Designing a minibinder against the Prp protease

How can a small protein grip a helical surface that mixes oily side chains with polar and charged ones? Burying nonpolar groups generally pays, while burying a charge without a partner is costly. This is the problem posed by our target, the ribosomal processing cysteine protease Prp from Moorella.

Target sequence: MIRVTFWRGRDGELGGFRVTGHAGYGTKGGDIVCAAVSALAQTAVLGLEDQLEGKPQVTISDGDLQCRLPADLSPAGARTARVILRTLEVGLNTIAIDYRPYVQVEYKTLSSET

Starting binder, 67 residues: SNLELLAEFMQAFLEASKNPGKEERLREAFRKIVRRDPELARKLIEAAAKEPELARMYEEVYREVMS

The predicted pose of the binder on its target:
Amino acid sequence: MIRVTFWRGRDGELGGFRVTGHAGYGTKGGDIVCAAVSALAQTAVLGLEDQLEGKPQVTISDGDLQCRLPADLSPAGARTARVILRTLEVGLNTIAIDYRPYVQVEYKTLSSET
Amino acid sequence: SNLELLAEFMQAFLEASKNPGKEERLREAFRKIVRRDPELARKLIEAAAKEPELARMYEEVYREVMS
């Protein structure tokens, strides 16, 4: 199963995401779903890296991709980042609904202390 | 399926953002979504709300298909 977590900041806007789960590890029937989720998530990371003045905080390890927006975005950068993240959210929620139970999307609030 | 359409849409979205004036692939990818799943297309318009030029382009394609 793939677990997608979106983080919301104190303003209710998306501030990052995490995708966990091991795509294609010994599982034939899950490969196309894992591939689609990975393609959407990595495309979103590339879009953020290309379009933003500050670098997103990206961590990639085996079966774990994390991405957080930089703290000091301009108003224009924040708008662009939110369109990218909202587009990703719509796409991943659609996959989760269509391919239940292979993908789960959940939401958490970013801590103001971090 | 929606998987293939969404993957193509995200790639076209990124390409259009990198290459101003190369929006036709994004328009076509969105058009396919409108034909397959108009509710998904409306969610994508809402996702673009903070970029009015992008949202307007999506709305134009939506109307062309649904008219």

All structures and binding effects here are computed predictions, not measurements. Each mutant is made from, and compared with, the current lead, initially the starting binder. Replacements are always in the binder.

Problem. Arginine 36, in helix 2, has no lasting contact with the target. State whether arginine 36 to glutamate is favourable or unfavourable for binding.

Solution. Neither; the prediction looks neutral, and the lead stays. Glu36 also makes no lasting contact, probably why reversing the charge matters little.

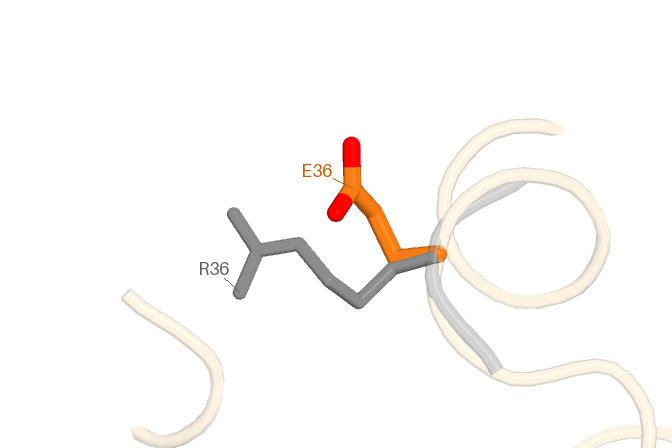
Arginine 36 to glutamate, with the old side chain gray and the new one orange; target residues, blue in close-ups, are too distant to appear here. Dashes in these pictures mark polar contacts in a single prediction; the text goes by what most predictions agree on, which may be fewer bonds.

Problem. In helix 1, Leu3 rests on target Ala36, Ile95 and Tyr99, while Ser17 touches target Gln51 and hydrogen-bonds to it through the backbone. Do leucine 3 to isoleucine and serine 17 to leucine make a better or a worse binder?

Solution. A far better binder, by prediction, and the new lead. Ile3 keeps target Ala36 and Tyr99. Leu17 retains the hydrogen bond and adds target Ile84, while binder Phe13 gains target Thr87. Extra nonpolar burial plausibly helps, though neither replacement is tested alone.

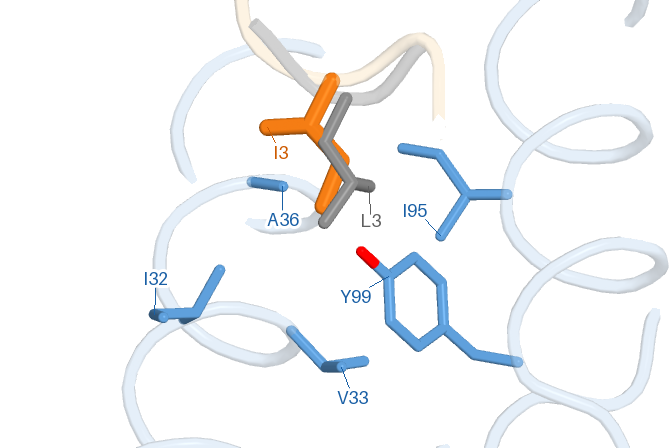
Leucine 3 to isoleucine, beside target Ile32, Ala36, Ile95 and Tyr99.

Problem. Ala47, in helix 3, lies against target Arg86. True or false: the alanine 47 to leucine mutant binds less tightly than the current lead.

Solution. True, it is predicted to bind far less tightly and is dropped. It cannot be placed reliably on the target; perhaps leucine is too large for this spot.

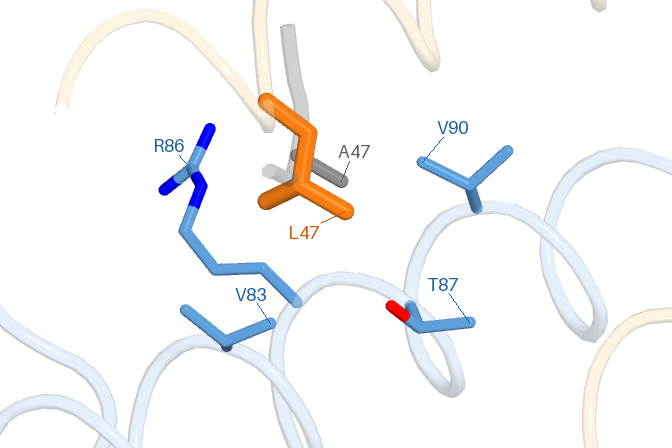
Alanine 47 to leucine, near target Val83, Arg86, Thr87 and Val90.

Problem. Leu6, in helix 1, covers target Gly91 and Thr94. Is leucine 6 to aspartate bad news for binding?

Solution. Yes, predicted binding suffers greatly, and Leu6 stays. No dependable bound arrangement emerges. A likely cause is the cost of stripping water from a carboxylate that has no positive partner.

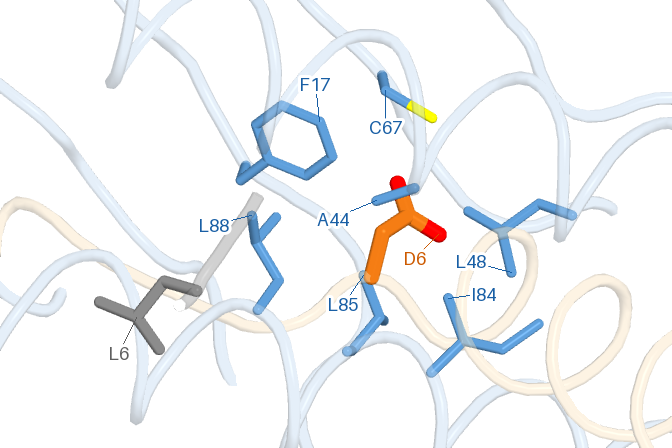
Leucine 6 to aspartate, overlaid on the earlier design's pose, with target Phe17, Ala44, Leu48, Ile84 and Leu88.

Problem. Leu17 contacts target Gln51 and Ile84, and Glu46, in helix 3, grazes target Arg86. State whether leucine 17 to asparagine with glutamate 46 to tryptophan is favourable or unfavourable.

Solution. Strongly unfavourable in the prediction, so neither is kept. Asn17 hydrogen-bonds to target Gln51 and Thr80 but leaves Ile84, and Trp46 only skims target Arg86. New polar contacts, including a salt bridge from binder Lys18 to target Asp50, may not repay the lost packing, though the tryptophan could share the blame.

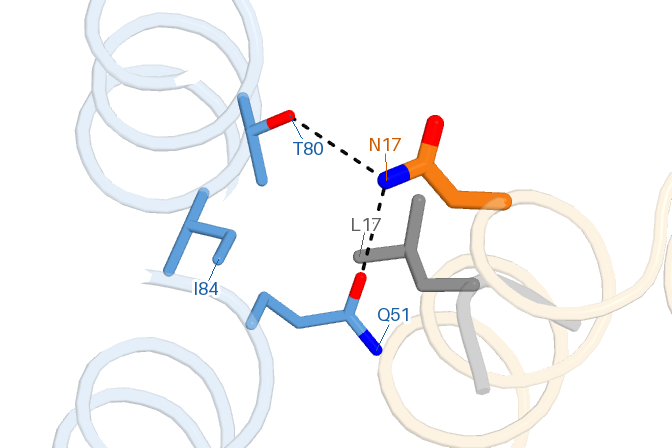
Leucine 17 to asparagine, with target Gln51, Thr80 and Ile84.

Problem. Ala48, in helix 3, brushes target Val83, on which the binder's loop residue Glu51 rests. Do alanine 48 to threonine and glutamate 51 to alanine make a better or a worse binder?

Solution. A far worse binder, as computed, and the lead stands. Its placement is too uncertain to read contacts. Crowding at position 48 or lost contact at 51 could be responsible.

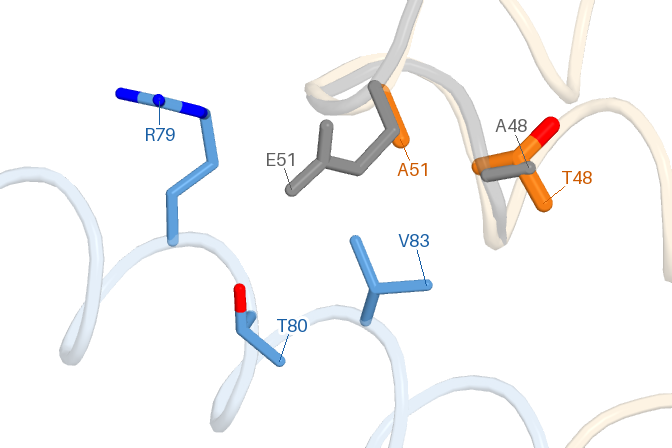
Glutamate 51 to alanine and alanine 48 to threonine, near target Arg79, Thr80 and Val83.

Problem. Ser1, at the binder's tip, lightly touches target Asp98 and Tyr99; Phe13, in helix 1, covers target Val83, Ile84 and Thr87. True or false: serine 1 to threonine with phenylalanine 13 to tryptophan loosens binding.

Solution. True, modelled binding is much weaker, and both are discarded. No trustworthy complex results. The larger ring may not fit, but its effect is not isolated.

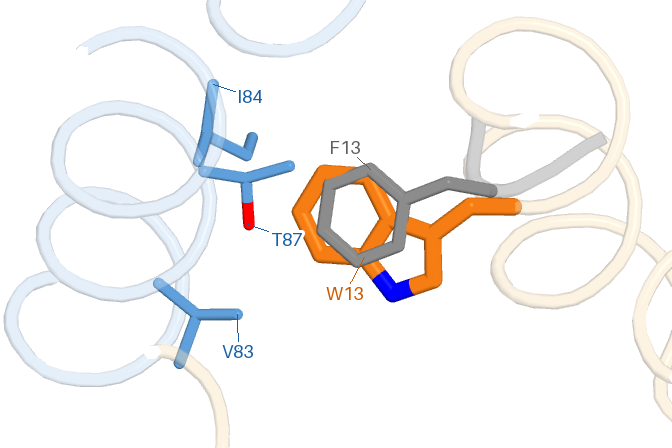
Phenylalanine 13 to tryptophan, beside target Val83, Ile84 and Thr87.

Problem. Glu46 grazes target Arg86, and Glu51 leans on target Val83. Are glutamate 46 to arginine and glutamate 51 to histidine bad news for binding?

Solution. Yes, predicted binding falls sharply, leaving the lead unchanged. The binder's position is unresolved. Removing two negative charges and adding a positive one near the target's arginines may be the trouble.

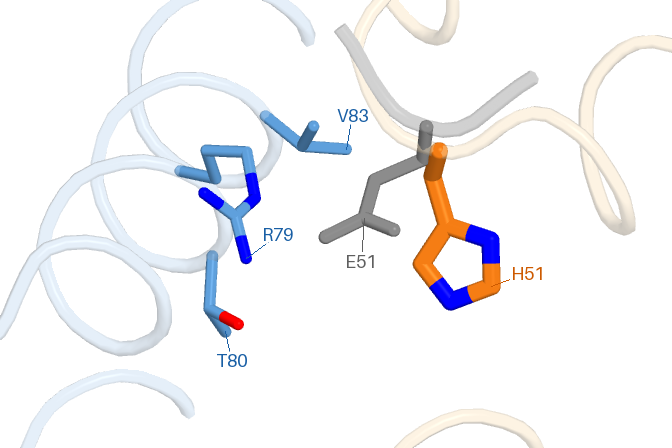
Glutamate 51 to histidine, with target Arg79, Thr80 and Val83.

Problem. Leu14, in helix 1, meets target Thr43, Leu46 and Gly47. State whether leucine 14 to phenylalanine is favourable or unfavourable.

Solution. Unfavourable, by prediction, so Leu14 remains. Phe14 keeps target Thr43 and Gly47 but trades Leu46 for Ala44 and Ile84. A flat, rigid ring probably matches this surface less well than a branched chain.

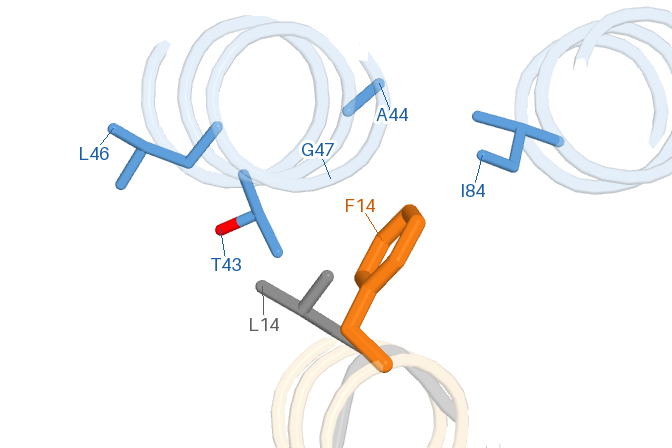
Leucine 14 to phenylalanine, among target Thr43, Ala44, Leu46, Gly47 and Ile84.

Problem. Ile3 sits on target Ala36 and Tyr99, and Glu51 on target Val83. Do isoleucine 3 to tyrosine and glutamate 51 to valine make a better or a worse binder?

Solution. A much worse binder is predicted, and neither is retained. Its contacts cannot be assigned reliably. Tyrosine may be too bulky, or Glu51 may matter: three poor mutants now lack it, though each carries another replacement.

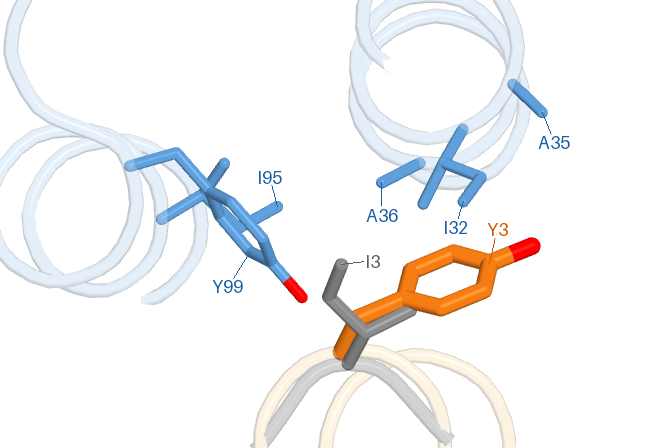
Isoleucine 3 to tyrosine, near target Ile32, Ala36, Ile95 and Tyr99.

Problem. Ala7, in helix 1, just reaches target Leu40, while loop residue Asn19 has no persistent target contact. True or false: alanine 7 to leucine with asparagine 19 to aspartate loosens binding.

Solution. False; the mutant is predicted to bind more tightly and becomes the lead. Leu7 settles against target Ala39 and Leu40, while Asp19 still has no steady partner there. Filling nonpolar space is a plausible reason, but a contribution from the new charge cannot be excluded.

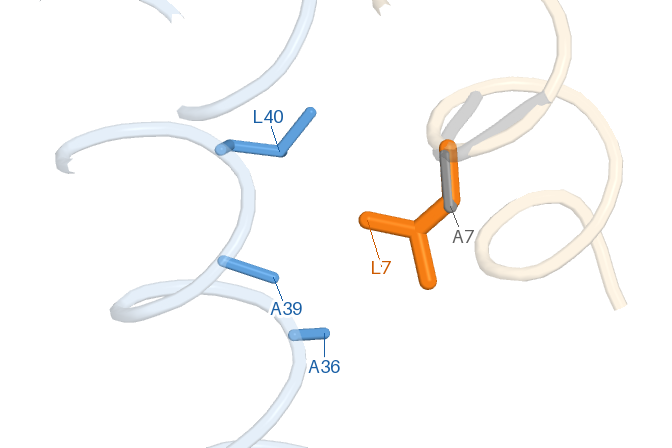
Alanine 7 to leucine, beside target Ala36, Ala39 and Leu40.

Problem. Lys43, in helix 3, lies across target Val90. Is lysine 43 to tryptophan bad news for binding?

Solution. Yes, computed binding suffers, and Lys43 stays. Trp43 touches the same target Val90, so the contacts do not explain the loss.

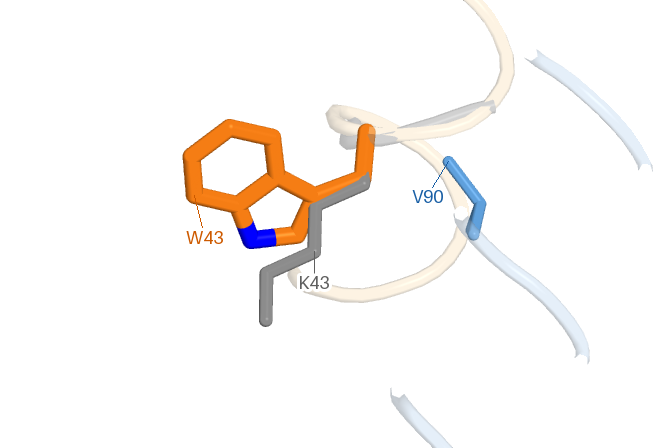
Lysine 43 to tryptophan, with target Val90.

Problem. In the current lead, loop residue Lys50 makes only glancing contact with target Glu13, Arg79 and Val83. State whether lysine 50 to glutamate is favourable or unfavourable.

Solution. Favourable in the prediction, and this mutant takes the lead. Glu50 forms salt bridges with target Arg82 and Arg86 and rests against Arg79. Attraction to this positive cluster apparently outweighs repulsion from nearby target Glu13.

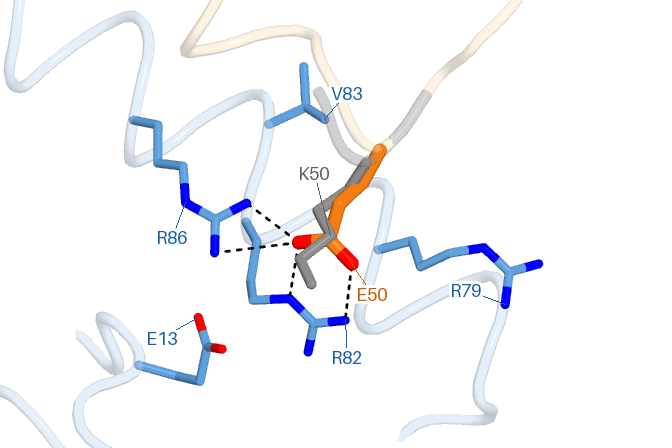
Lysine 50 to glutamate, among target Glu13, Arg79, Arg82 and Arg86.

Problem. Asn2, in helix 1, skims target Thr94 and Asp98, and Glu50 pairs with target Arg82 and Arg86. Do asparagine 2 to aspartate and glutamate 50 to phenylalanine make a better or a worse binder?

Solution. A far worse binder, as modelled, so the lead holds. Phe50 touches both arginines without salt bridges, and Asp2 brings a like charge near target Asp98. Binder Ile3 also loses target Ile95, and binder Glu51 its hydrogen bond to target Thr80. Poorer charge matching at either site could explain the result.

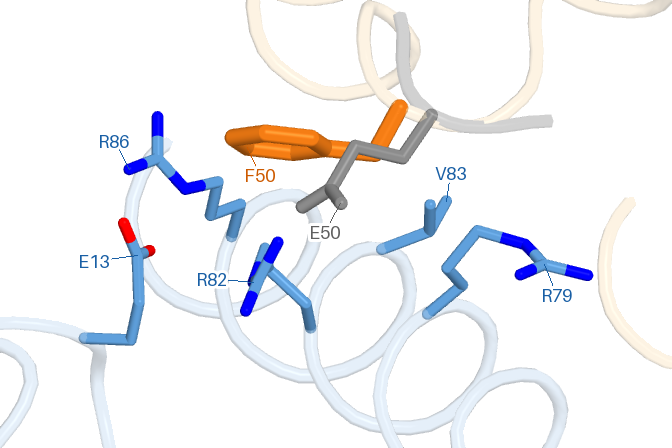
Glutamate 50 to phenylalanine, among target Glu13, Arg79, Arg82 and Arg86.

Problem. Met57, in helix 4, has no sustained target contact. True or false: the methionine 57 to isoleucine mutant binds less tightly than the current lead.

Solution. False; predicted binding is roughly equal, and Met57 is kept. Ile57 likewise does not engage the target, which probably explains the indifference.

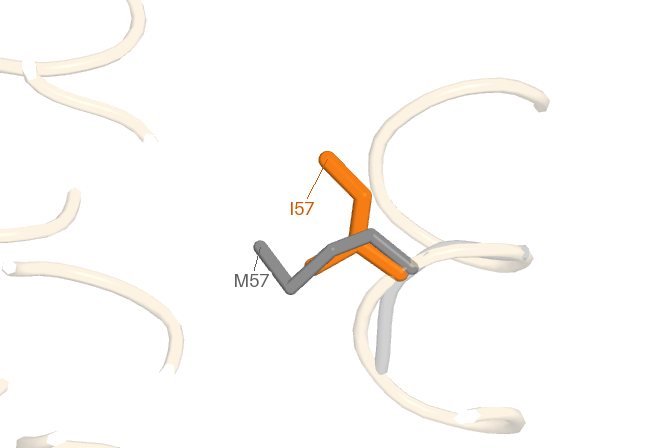
Methionine 57 to isoleucine, with no target residue near enough to draw.

Problem. Phe9, in helix 1, brushes target Thr87, and Ala47 abuts target Arg86. Are phenylalanine 9 to methionine and alanine 47 to glycine bad news for binding?

Solution. Yes, expected binding drops steeply, and both are set aside. Met9 rests on target Thr87, but Gly47 hardly reaches target Val83 and Arg86, and binder Leu17 loses its hydrogen bond to target Gln51. Glycine may loosen its helix, or losing the ring may unsettle the binder's fold.

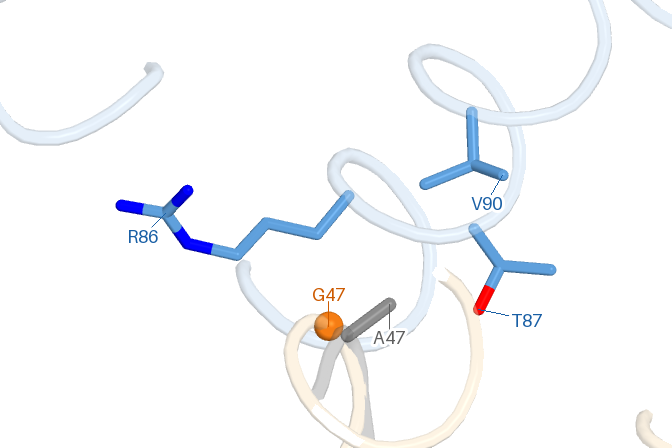
Alanine 47 to glycine, near target Arg86, Thr87 and Val90.

Problem. Phe13 covers target Val83, Ile84 and Thr87. State whether phenylalanine 13 to tyrosine is favourable or unfavourable.

Solution. Neither; the prediction looks neutral, and Phe13 stays. Tyr13 keeps target Ile84 and Thr87 but not Val83, while binder Leu14 shifts from target Gly47 to Leu46. The site seems to tolerate a hydroxyl on the same ring.

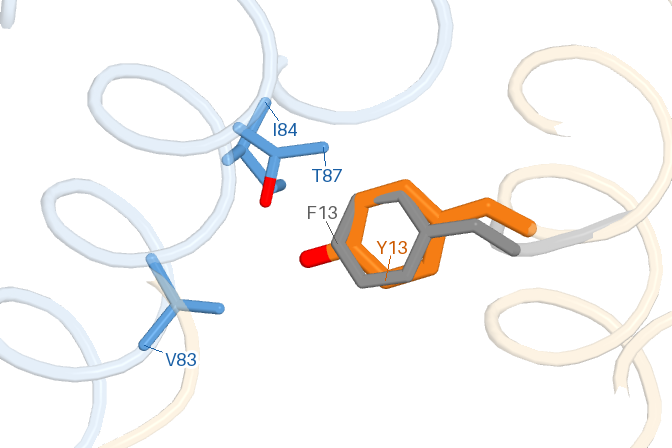
Phenylalanine 13 to tyrosine, beside target Val83, Ile84 and Thr87.

Problem. Ser1 grazes target Tyr99, and Met10, in helix 1, nestles among target Leu40, Thr43, Ala44 and Leu88. Do serine 1 to phenylalanine and methionine 10 to tryptophan make a better or a worse binder?

Solution. A worse binder, by prediction, and it is not adopted. Phe1 meets target Thr94, Asp98 and Tyr99; Trp10 adds target Thr87 and hydrogen-bonds to Thr43. However, binder Leu6 loses target Thr94, and binder Leu14 loses target Gly47. The added bulk may displace helix 1, though either replacement could be responsible.

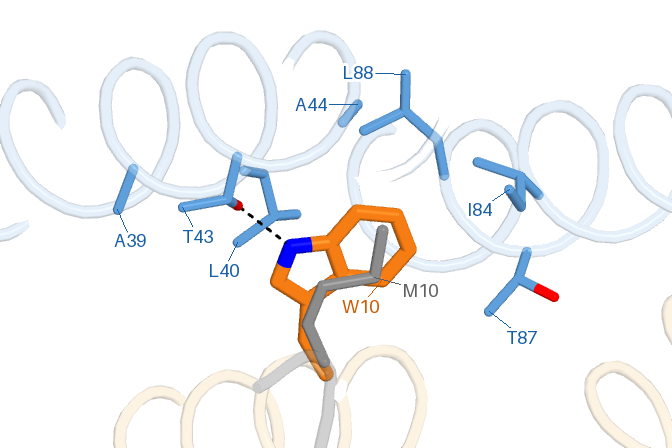
Methionine 10 to tryptophan, among target Leu40, Thr43, Ala44, Thr87 and Leu88.

The best design overall carries leucine 3 to isoleucine, alanine 7 to leucine, serine 17 to leucine, asparagine 19 to aspartate and lysine 50 to glutamate. It is predicted to bind far better than the starting binder, with a confidently modelled interface.

Final sequence: SNIELLLEFMQAFLEALKDPGKEERLREAFRKIVRRDPELARKLIEAAAEEPELARMYEEVYREVMS

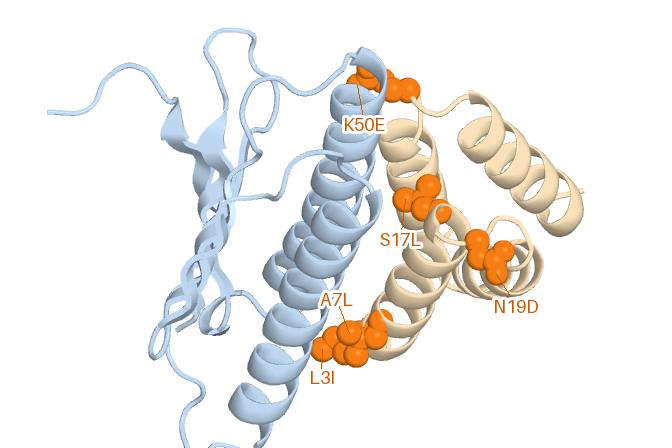
The whole final complex, with the target pale blue, the binder pale orange and side chains that differ from the start as orange spheres.

The predictions favour a nonpolar stripe along binder helix 1. Ile3 meets target Ala36, Ile95 and Tyr99; Leu6 covers target Gly91 and Thr94; Leu7 and Met10 share target Leu40; and Phe13, Leu14 and Leu17 surround target Ile84, with the backbone of Leu17 bonded to target Gln51. Medium-sized aliphatic side chains suit most of this stripe, while position 13 accepts phenylalanine or tyrosine.

On helix 3, the favoured design sets Leu40 against target Thr94, Lys43 and Leu44 against target Val90, and a small alanine at 47 against target Arg86. In the following loop, the predictions favour glutamate at 50, facing target Arg82 and Arg86. Glu51, hydrogen-bonded to target Thr80, also seems worth keeping, although it is never replaced alone.

The predictions discourage aspartate at 6, phenylalanine at 14, tryptophan at 43 and leucine at 47. Paired replacements suggest, less firmly, avoiding larger rings at 3, 10 and 13, asparagine at 17, glycine at 47 and a negative charge beside target Asp98. Extra contacts alone do not improve predicted binding; size and charge apparently have to match the surface opposite.